Substitutions in a nanobody designed against a UPF0235 protein

The target is UPF0235 protein CMH53_03495 from a Myxococcales bacterium: MDLNDQWACVRPSAEGVVVSIRLQPNARRSGVKGFWQQSIRIAVGAPPIEGRANTALLSWLSTQLDVPKNEIRWVRGQHSRDKRLWLPISQRVFIERIRSLLGS

The starting nanobody binder, numbered sequentially along its chain: DVQLVESGGGVVQPGGSLRLSCVASGYISFFIEMGWYRQAPGKEREKVAHIVGPTRTNYADSAKGRFTISRDESKNTVYLQMNSLRPEDTAAYYCRAHDDVDDKYYWGQGTLVTVSS

A model of the two together, with the target as the first chain:
């Protein structure tokens, strides 16, 4: 798939993808909130208390992308709202699923 | 900064075993690809094995069946278990990690393996 600058936050990487996520805790509803500075803004309902927002993000991604939670890896930013995660799915699959969530 | 430090090299007899370790330090919590390369004197550096993601491994033909790559993510460490060593395995062994985010490769300093009688 020939992707333009909007999806630069989703990079193919060795048997999967590395994705840049800006986590937004304390949301009323979990979901994709758009893009911000080459990151996907994802909101979760959990508070920004250490571990809870991260756990909510992993659970949400696991459910939405049909990827076991224990196969997702923190590359960077585990203690920051600016996250880099690796997931064992293709770039095309990731983008298709996230795009459908933006259209919802 | 990212640093890779290898250990575990040494002198062994043919048929012997060694276990190499490579500890990564720095700001990256998980390298998507880590691997082992080797370079004998006067030869080009060649891949021995790599691990991709949490568990997927790949081996050079010369290593298959004798060497096992593994990782301990809690220690940010990758290992190379080398069994049934042969004189032609004599080389400096280097750990490599690929930072897919910045598209950079990091190398360790190397650890020497000598297989001789």

All structures and binding outcomes here are computed, not measured.

Problem: Where does the binder with Y27V+S29T+D102L stand relative to the starting design?

Solution: Behind it in predicted binding, so the start remains the running best. In CDR1, Y27 lies against target R76 and S29 shares a backbone hydrogen bond with target V75; in CDR3, D102 forms a salt bridge with that same arginine. The variant cannot be placed reliably, so its contacts are unknown. Removing two partners of the arginine at once may be the cost.

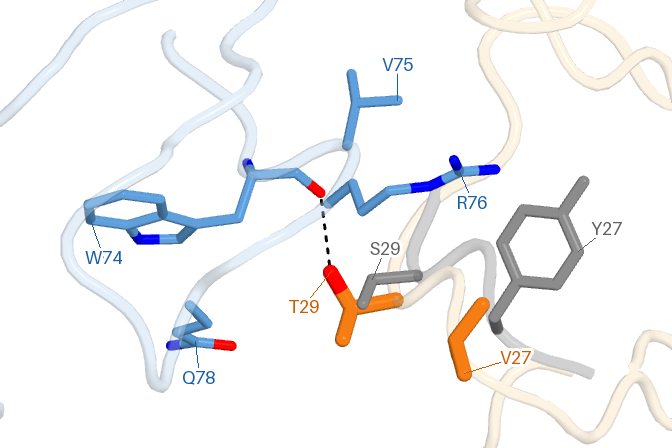
S29T and Y27V near target W74, V75, R76 and Q78, with old side chains gray, new ones orange and target residues blue. Each close-up shows one of several predicted models, with close polar atoms joined by dashes; the text goes by what most predictions agree on, which may be fewer bonds.

Problem: Quick check on V52I+D100V+V101D: gain, loss or wash?

Solution: A predicted gain, and the new running best. In CDR3, V100 gives up the aspartate's hydrogen bond to target S13 but keeps the backbone bond to target R11 and nestles against target S13, V18 and V75. D101 forms salt bridges with target R76 and R84, which valine only leaned on. In CDR2, I52 adds target W86 to its contacts. The swap plausibly matches nonpolar surface to valines and negative charge to arginines, though no substitution is tested alone.

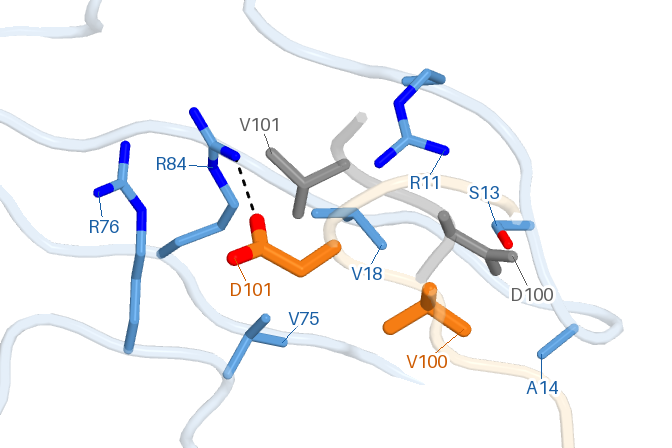
D100V and V101D with target R11, S13, V18, V75, R76 and R84.

Problem: How does F30S+G53T affect the favourability of binding?

Solution: It goes up in the prediction, and both substitutions are kept. In CDR1, F30 rests on target R73, whereas the smaller S30 sits against target V75. In CDR2, T53 grazes target E71, where glycine had no lasting contact, and the binder's I32 gains contact with target A14. Less bulk may let CDR1 settle closer, but the credit cannot be divided.

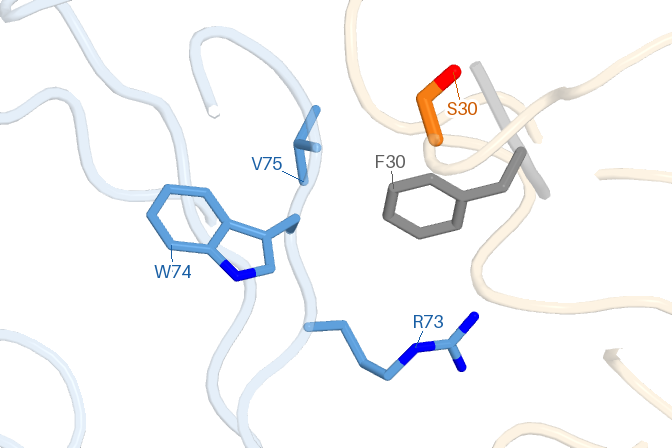
F30S beside target R73, W74 and V75.

Problem: What is your best estimate: does S30F+D103I strengthen, weaken or preserve binding?

Solution: It weakens it greatly, by this estimate, and is dropped. No dependable binding mode emerges. In the running best, S30 touches target V75, while D103 in CDR3 makes a salt bridge with target R11 and a hydrogen bond with target S13. Isoleucine's side chain can make neither bond. Earlier designs accommodate F30, so D103I is the likelier culprit.

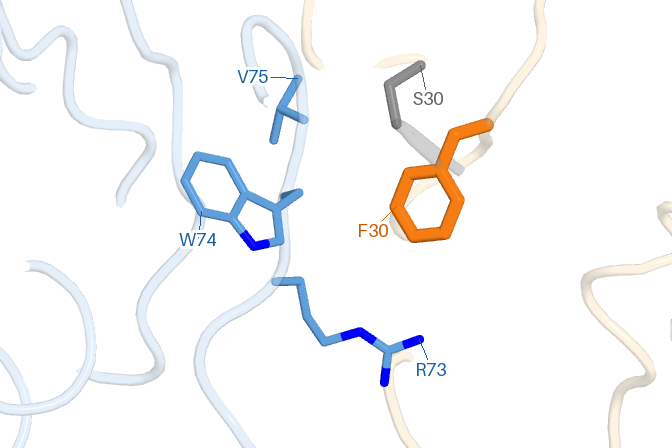
S30F beside target R73, W74 and V75.

Problem: Where does S29T+I52R+D103K stand relative to the running best?

Solution: Far behind in predicted binding, so it is discarded. The binder's S29 had bonded to the backbone of target V75, and I52 had lain against target E15 and W86. The variant's placement is too uncertain to read. Lysine at 103 would bring positive charge toward target R11, and arginine may suit the nonpolar contact at 52 poorly.

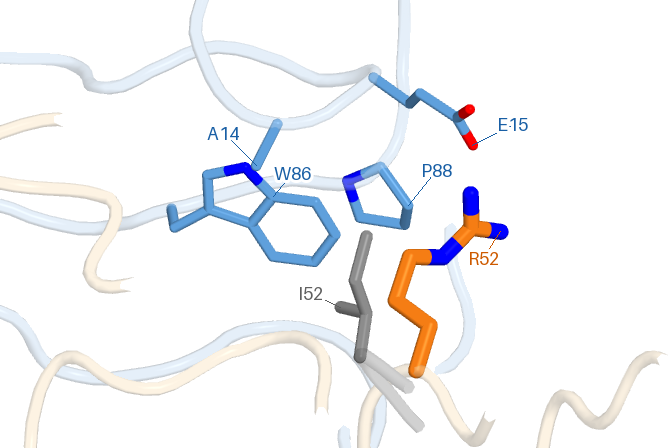
I52R near target A14, E15, W86 and P88.

Problem: Is H98G+D101S a gain, a loss or a wash?

Solution: A large predicted loss, and neither is kept. In CDR3, glycine gives up the contact H98 makes with target A14. S101 only brushes target R76, whereas D101 has salt bridges to target R76 and R84 and backbone bonds to target R11 and R84. Losing that network probably outweighs a new contact between binder T53 and target W86.

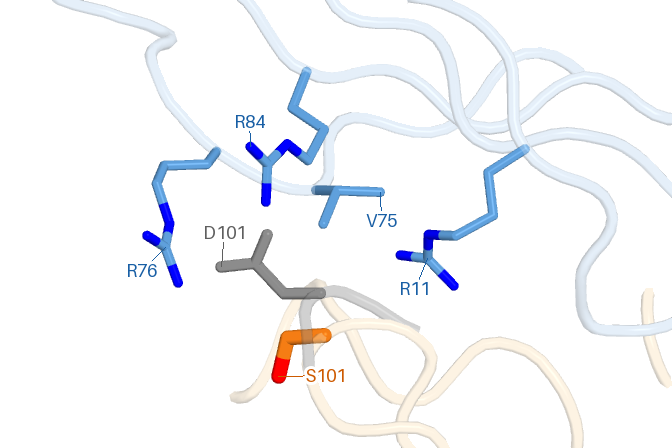
D101S with target R11, V75, R76 and R84.

Problem: What does S29A+F31H do to the favourability of binding?

Solution: It goes down in the model, and the running best stays. Alanine lacks the hydroxyl with which S29 bonds to the backbone of target V75, and it only skims target W74 and V75. Nearby in CDR1, H31 loses the faint contact of F31 with target R73. Surrendering a bond with little in return may explain the result.

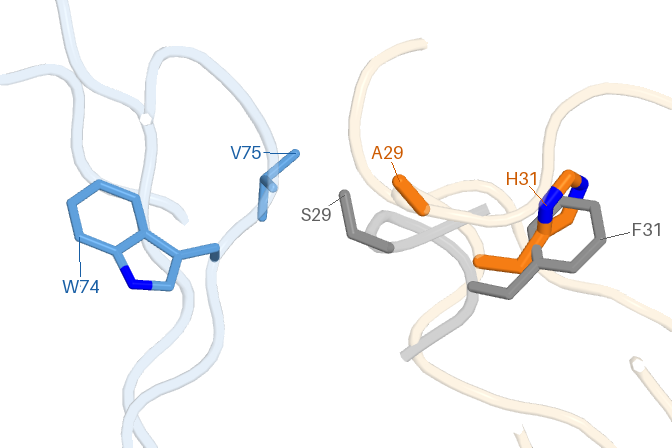
S29A and F31H near target W74 and V75.

Problem: Would you expect S29A+D103W to strengthen, weaken or preserve binding?

Solution: It is predicted to weaken it sharply and is set aside. A29 again lacks the serine's bond. W103 covers target R11, S13 and V18, but without the aspartate's salt bridge and hydrogen bond. The binder's V100 also loses its backbone bond to target R11. Since S29A cost less alongside F31H, the tryptophan probably adds to the damage: bulk seems a poor replacement for charge here.

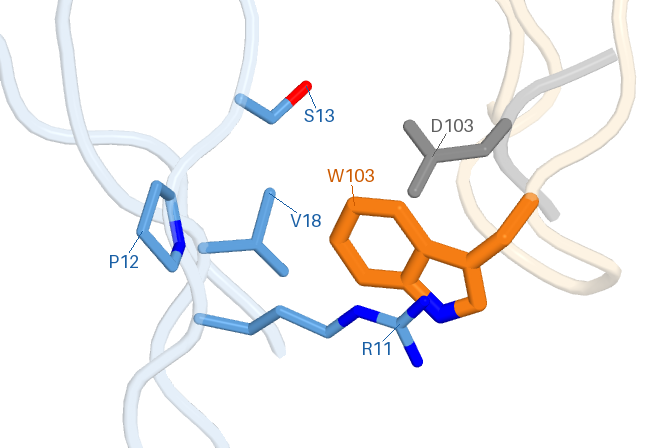
D103W with target R11, P12, S13 and V18.

Problem: How does S29Y+D101Q+D102Q compare with the running best?

Solution: It falls behind in predicted binding and is not kept. Y29 trades the serine's bond for glancing contact with target W74 and V75. Q101 hydrogen bonds to target R84 but, being neutral, forms no salt bridges. Q102 loses a marginal touch on target R11, and the unchanged binder D103 loses its bonds to target R11 and S13. The polar contacts of CDR3 appear to depend on one another.

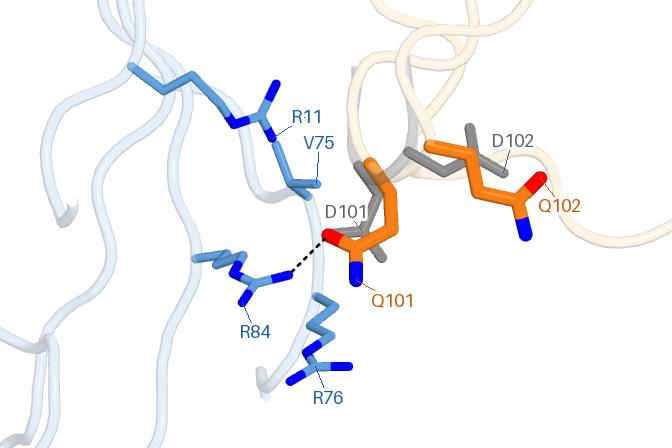
D101Q and D102Q with target R11, V75, R76 and R84.

Problem: Gain, loss or wash for I52L+D101S+D103N?

Solution: A heavy predicted loss, so the running best holds. L52 keeps contact with target E15 and W86, adding target A14 and a backbone bond to target R73. However, S101 and N103 are left with only light contacts around target R11. Asparagine is close to aspartate in shape, which suggests that the missing charges matter more than anything leucine adds.

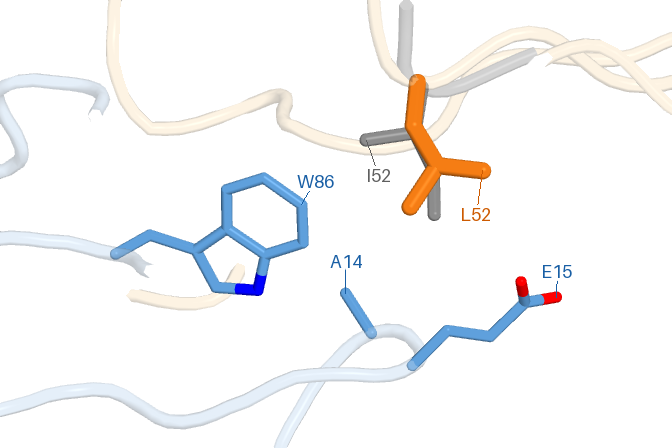
I52L with target A14, E15 and W86.

Problem: How is the favourability of binding affected by H50Q+D101T+D103V?

Solution: It drops steeply in the prediction, and the variant is discarded. H50 in CDR2 had hydrogen bonded to target E15, and the two aspartates had engaged target R11, R76 and R84. The new complex is too uncertain to interpret, but removing both negative charges is again a plausible cause.

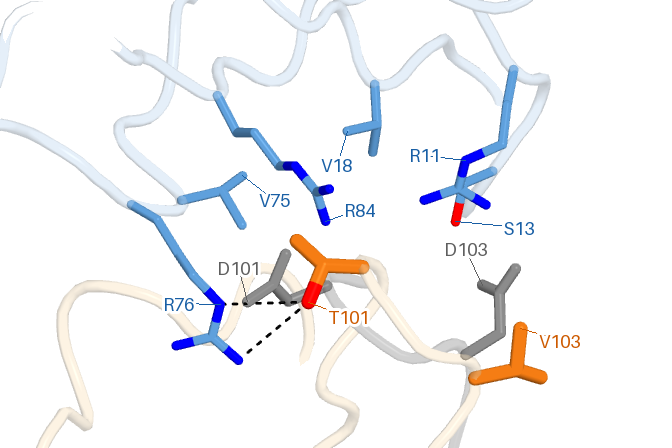
D101T and D103V near target R11, S13, V18, V75, R76 and R84.

Problem: By your estimate, does V100P+D102E strengthen, weaken or preserve binding?

Solution: It weakens it greatly, as computed, and is dropped. P100 keeps the backbone bond to target R11 and contact with target V75 but leaves target S13 and V18. E102 loses the aspartate's slight touch on target R11. The binder's D103 salt bridge and S29 hydrogen bond also disappear. With charge unchanged, proline's rigid ring may be reshaping the loop.

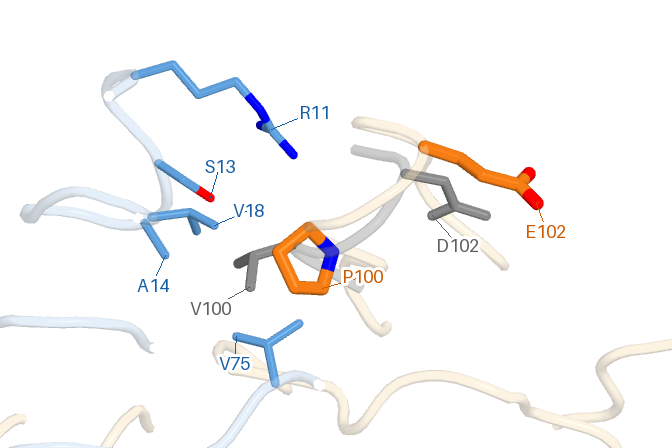
V100P and D102E with target R11, S13, A14, V18 and V75.

Problem: Where does S29M+T55S+K104R stand against the running best?

Solution: Ahead in predicted binding, and it becomes the running best. M29 exchanges the serine's hydrogen bond for close contact with target W74 and V75. In CDR2, S55 keeps the threonine's bond to target E71, and in CDR3 neither K104 nor R104 engages the target consistently. Methionine is the likeliest contributor, its flexible nonpolar chain fitting where alanine and tyrosine only skim, though it is not tested alone.

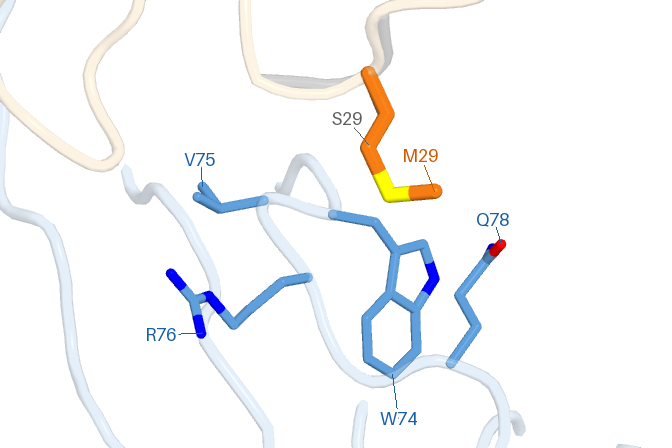
S29M with target W74, V75, R76 and Q78.

Problem: Quick check on R56N+D101G: gain, loss or wash?

Solution: A large predicted loss, so neither is kept. R56 in CDR2 forms a salt bridge with target E71 and lies against target P88; the shorter, neutral N56 merely grazes target E15. The binder's S55 loses its bond to target E71 too. G101 makes only faint contacts and no salt bridges. Charge pairs vanish in two loops, and either loss could be responsible.

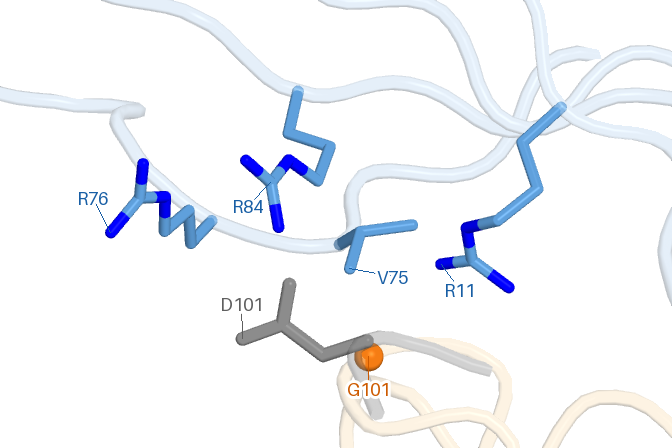
D101G with target R11, V75, R76 and R84.

Problem: What happens to the favourability of binding with I32M+I52K+T53Q?

Solution: It falls a long way in the model, and the running best stays. In that design, I32 of CDR1 and I52 both press against target W86, while T53 lightly touches target E71 and R73. The variant finds no trustworthy position. Replacing both isoleucines, one with a charged residue, may undo the nonpolar cluster around the tryptophan.

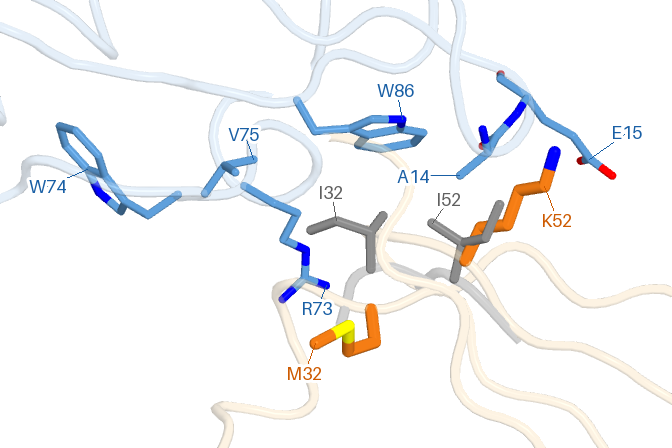
I32M and I52K, overlaid on the earlier design's pose, near target A14, E15, R73 and W86.

Problem: Is H50K+V100I+D103G expected to strengthen, weaken or preserve binding?

Solution: It weakens it greatly, by this estimate, and is not kept. K50 turns the hydrogen bond with target E15 into a salt bridge. Yet I100 retains only target V18 and V75, G103 loses hold of the target, and binder positions 100 and 101 both lose their backbone bonds to target R11. One new charge pair apparently cannot compensate for a loosened CDR3.

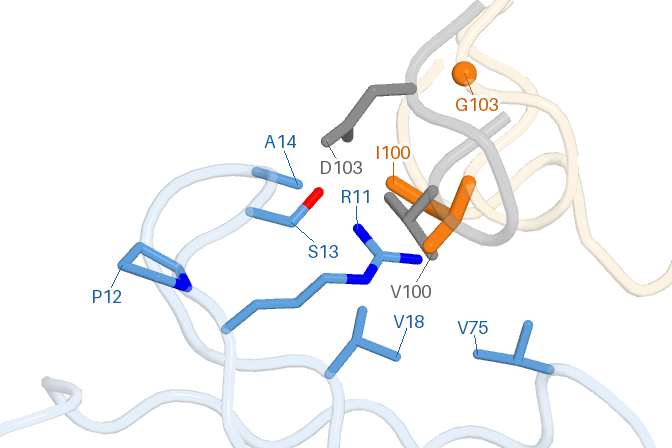
V100I and D103G with target R11, S13, V18 and V75.

The best design overall carries S29M+F30S+V52I+G53T+T55S+D100V+V101D+K104R and is predicted to bind far better than the start, with a confidently modelled interface: DVQLVESGGGVVQPGGSLRLSCVASGYIMSFIEMGWYRQAPGKEREKVAHIITPSRTNYADSAKGRFTISRDESKNTVYLQMNSLRPEDTAAYYCRAHDVDDDRYYWGQGTLVTVSS

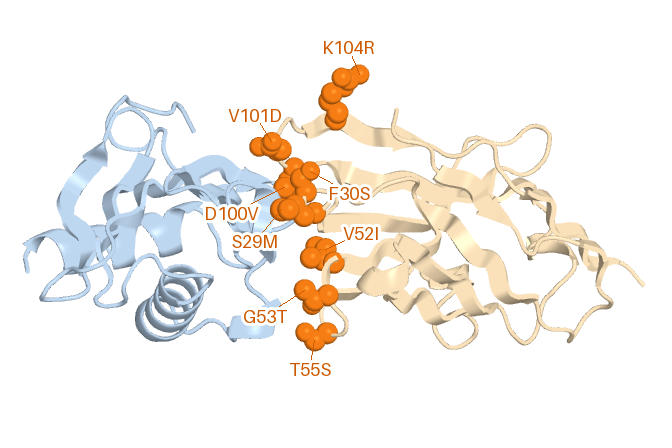
The whole final complex, with the target pale blue, the binder pale orange and side chains that differ from the start as orange spheres.

For this target, the predictions favor a CDR3 with aspartate at binder 101, facing target R76 and R84, aspartate at 103, facing target R11 and S13, and a compact valine at 100 against target V18 and V75. They also favor nonpolar contacts from binder I32 and I52 around target W86 and from M29 against target W74 and V75, with a small residue at 30. Binder S55 and R56 supply polar partners for target E71, as H50 does for target E15 and the framework's E73 does for target R73.

The predictions disfavor replacing the aspartate at binder 101 or 103, placing a positive charge at 52, or putting proline at 100. Because substitutions always come in groups, the aspartate preferences, which recur most often, are the best supported.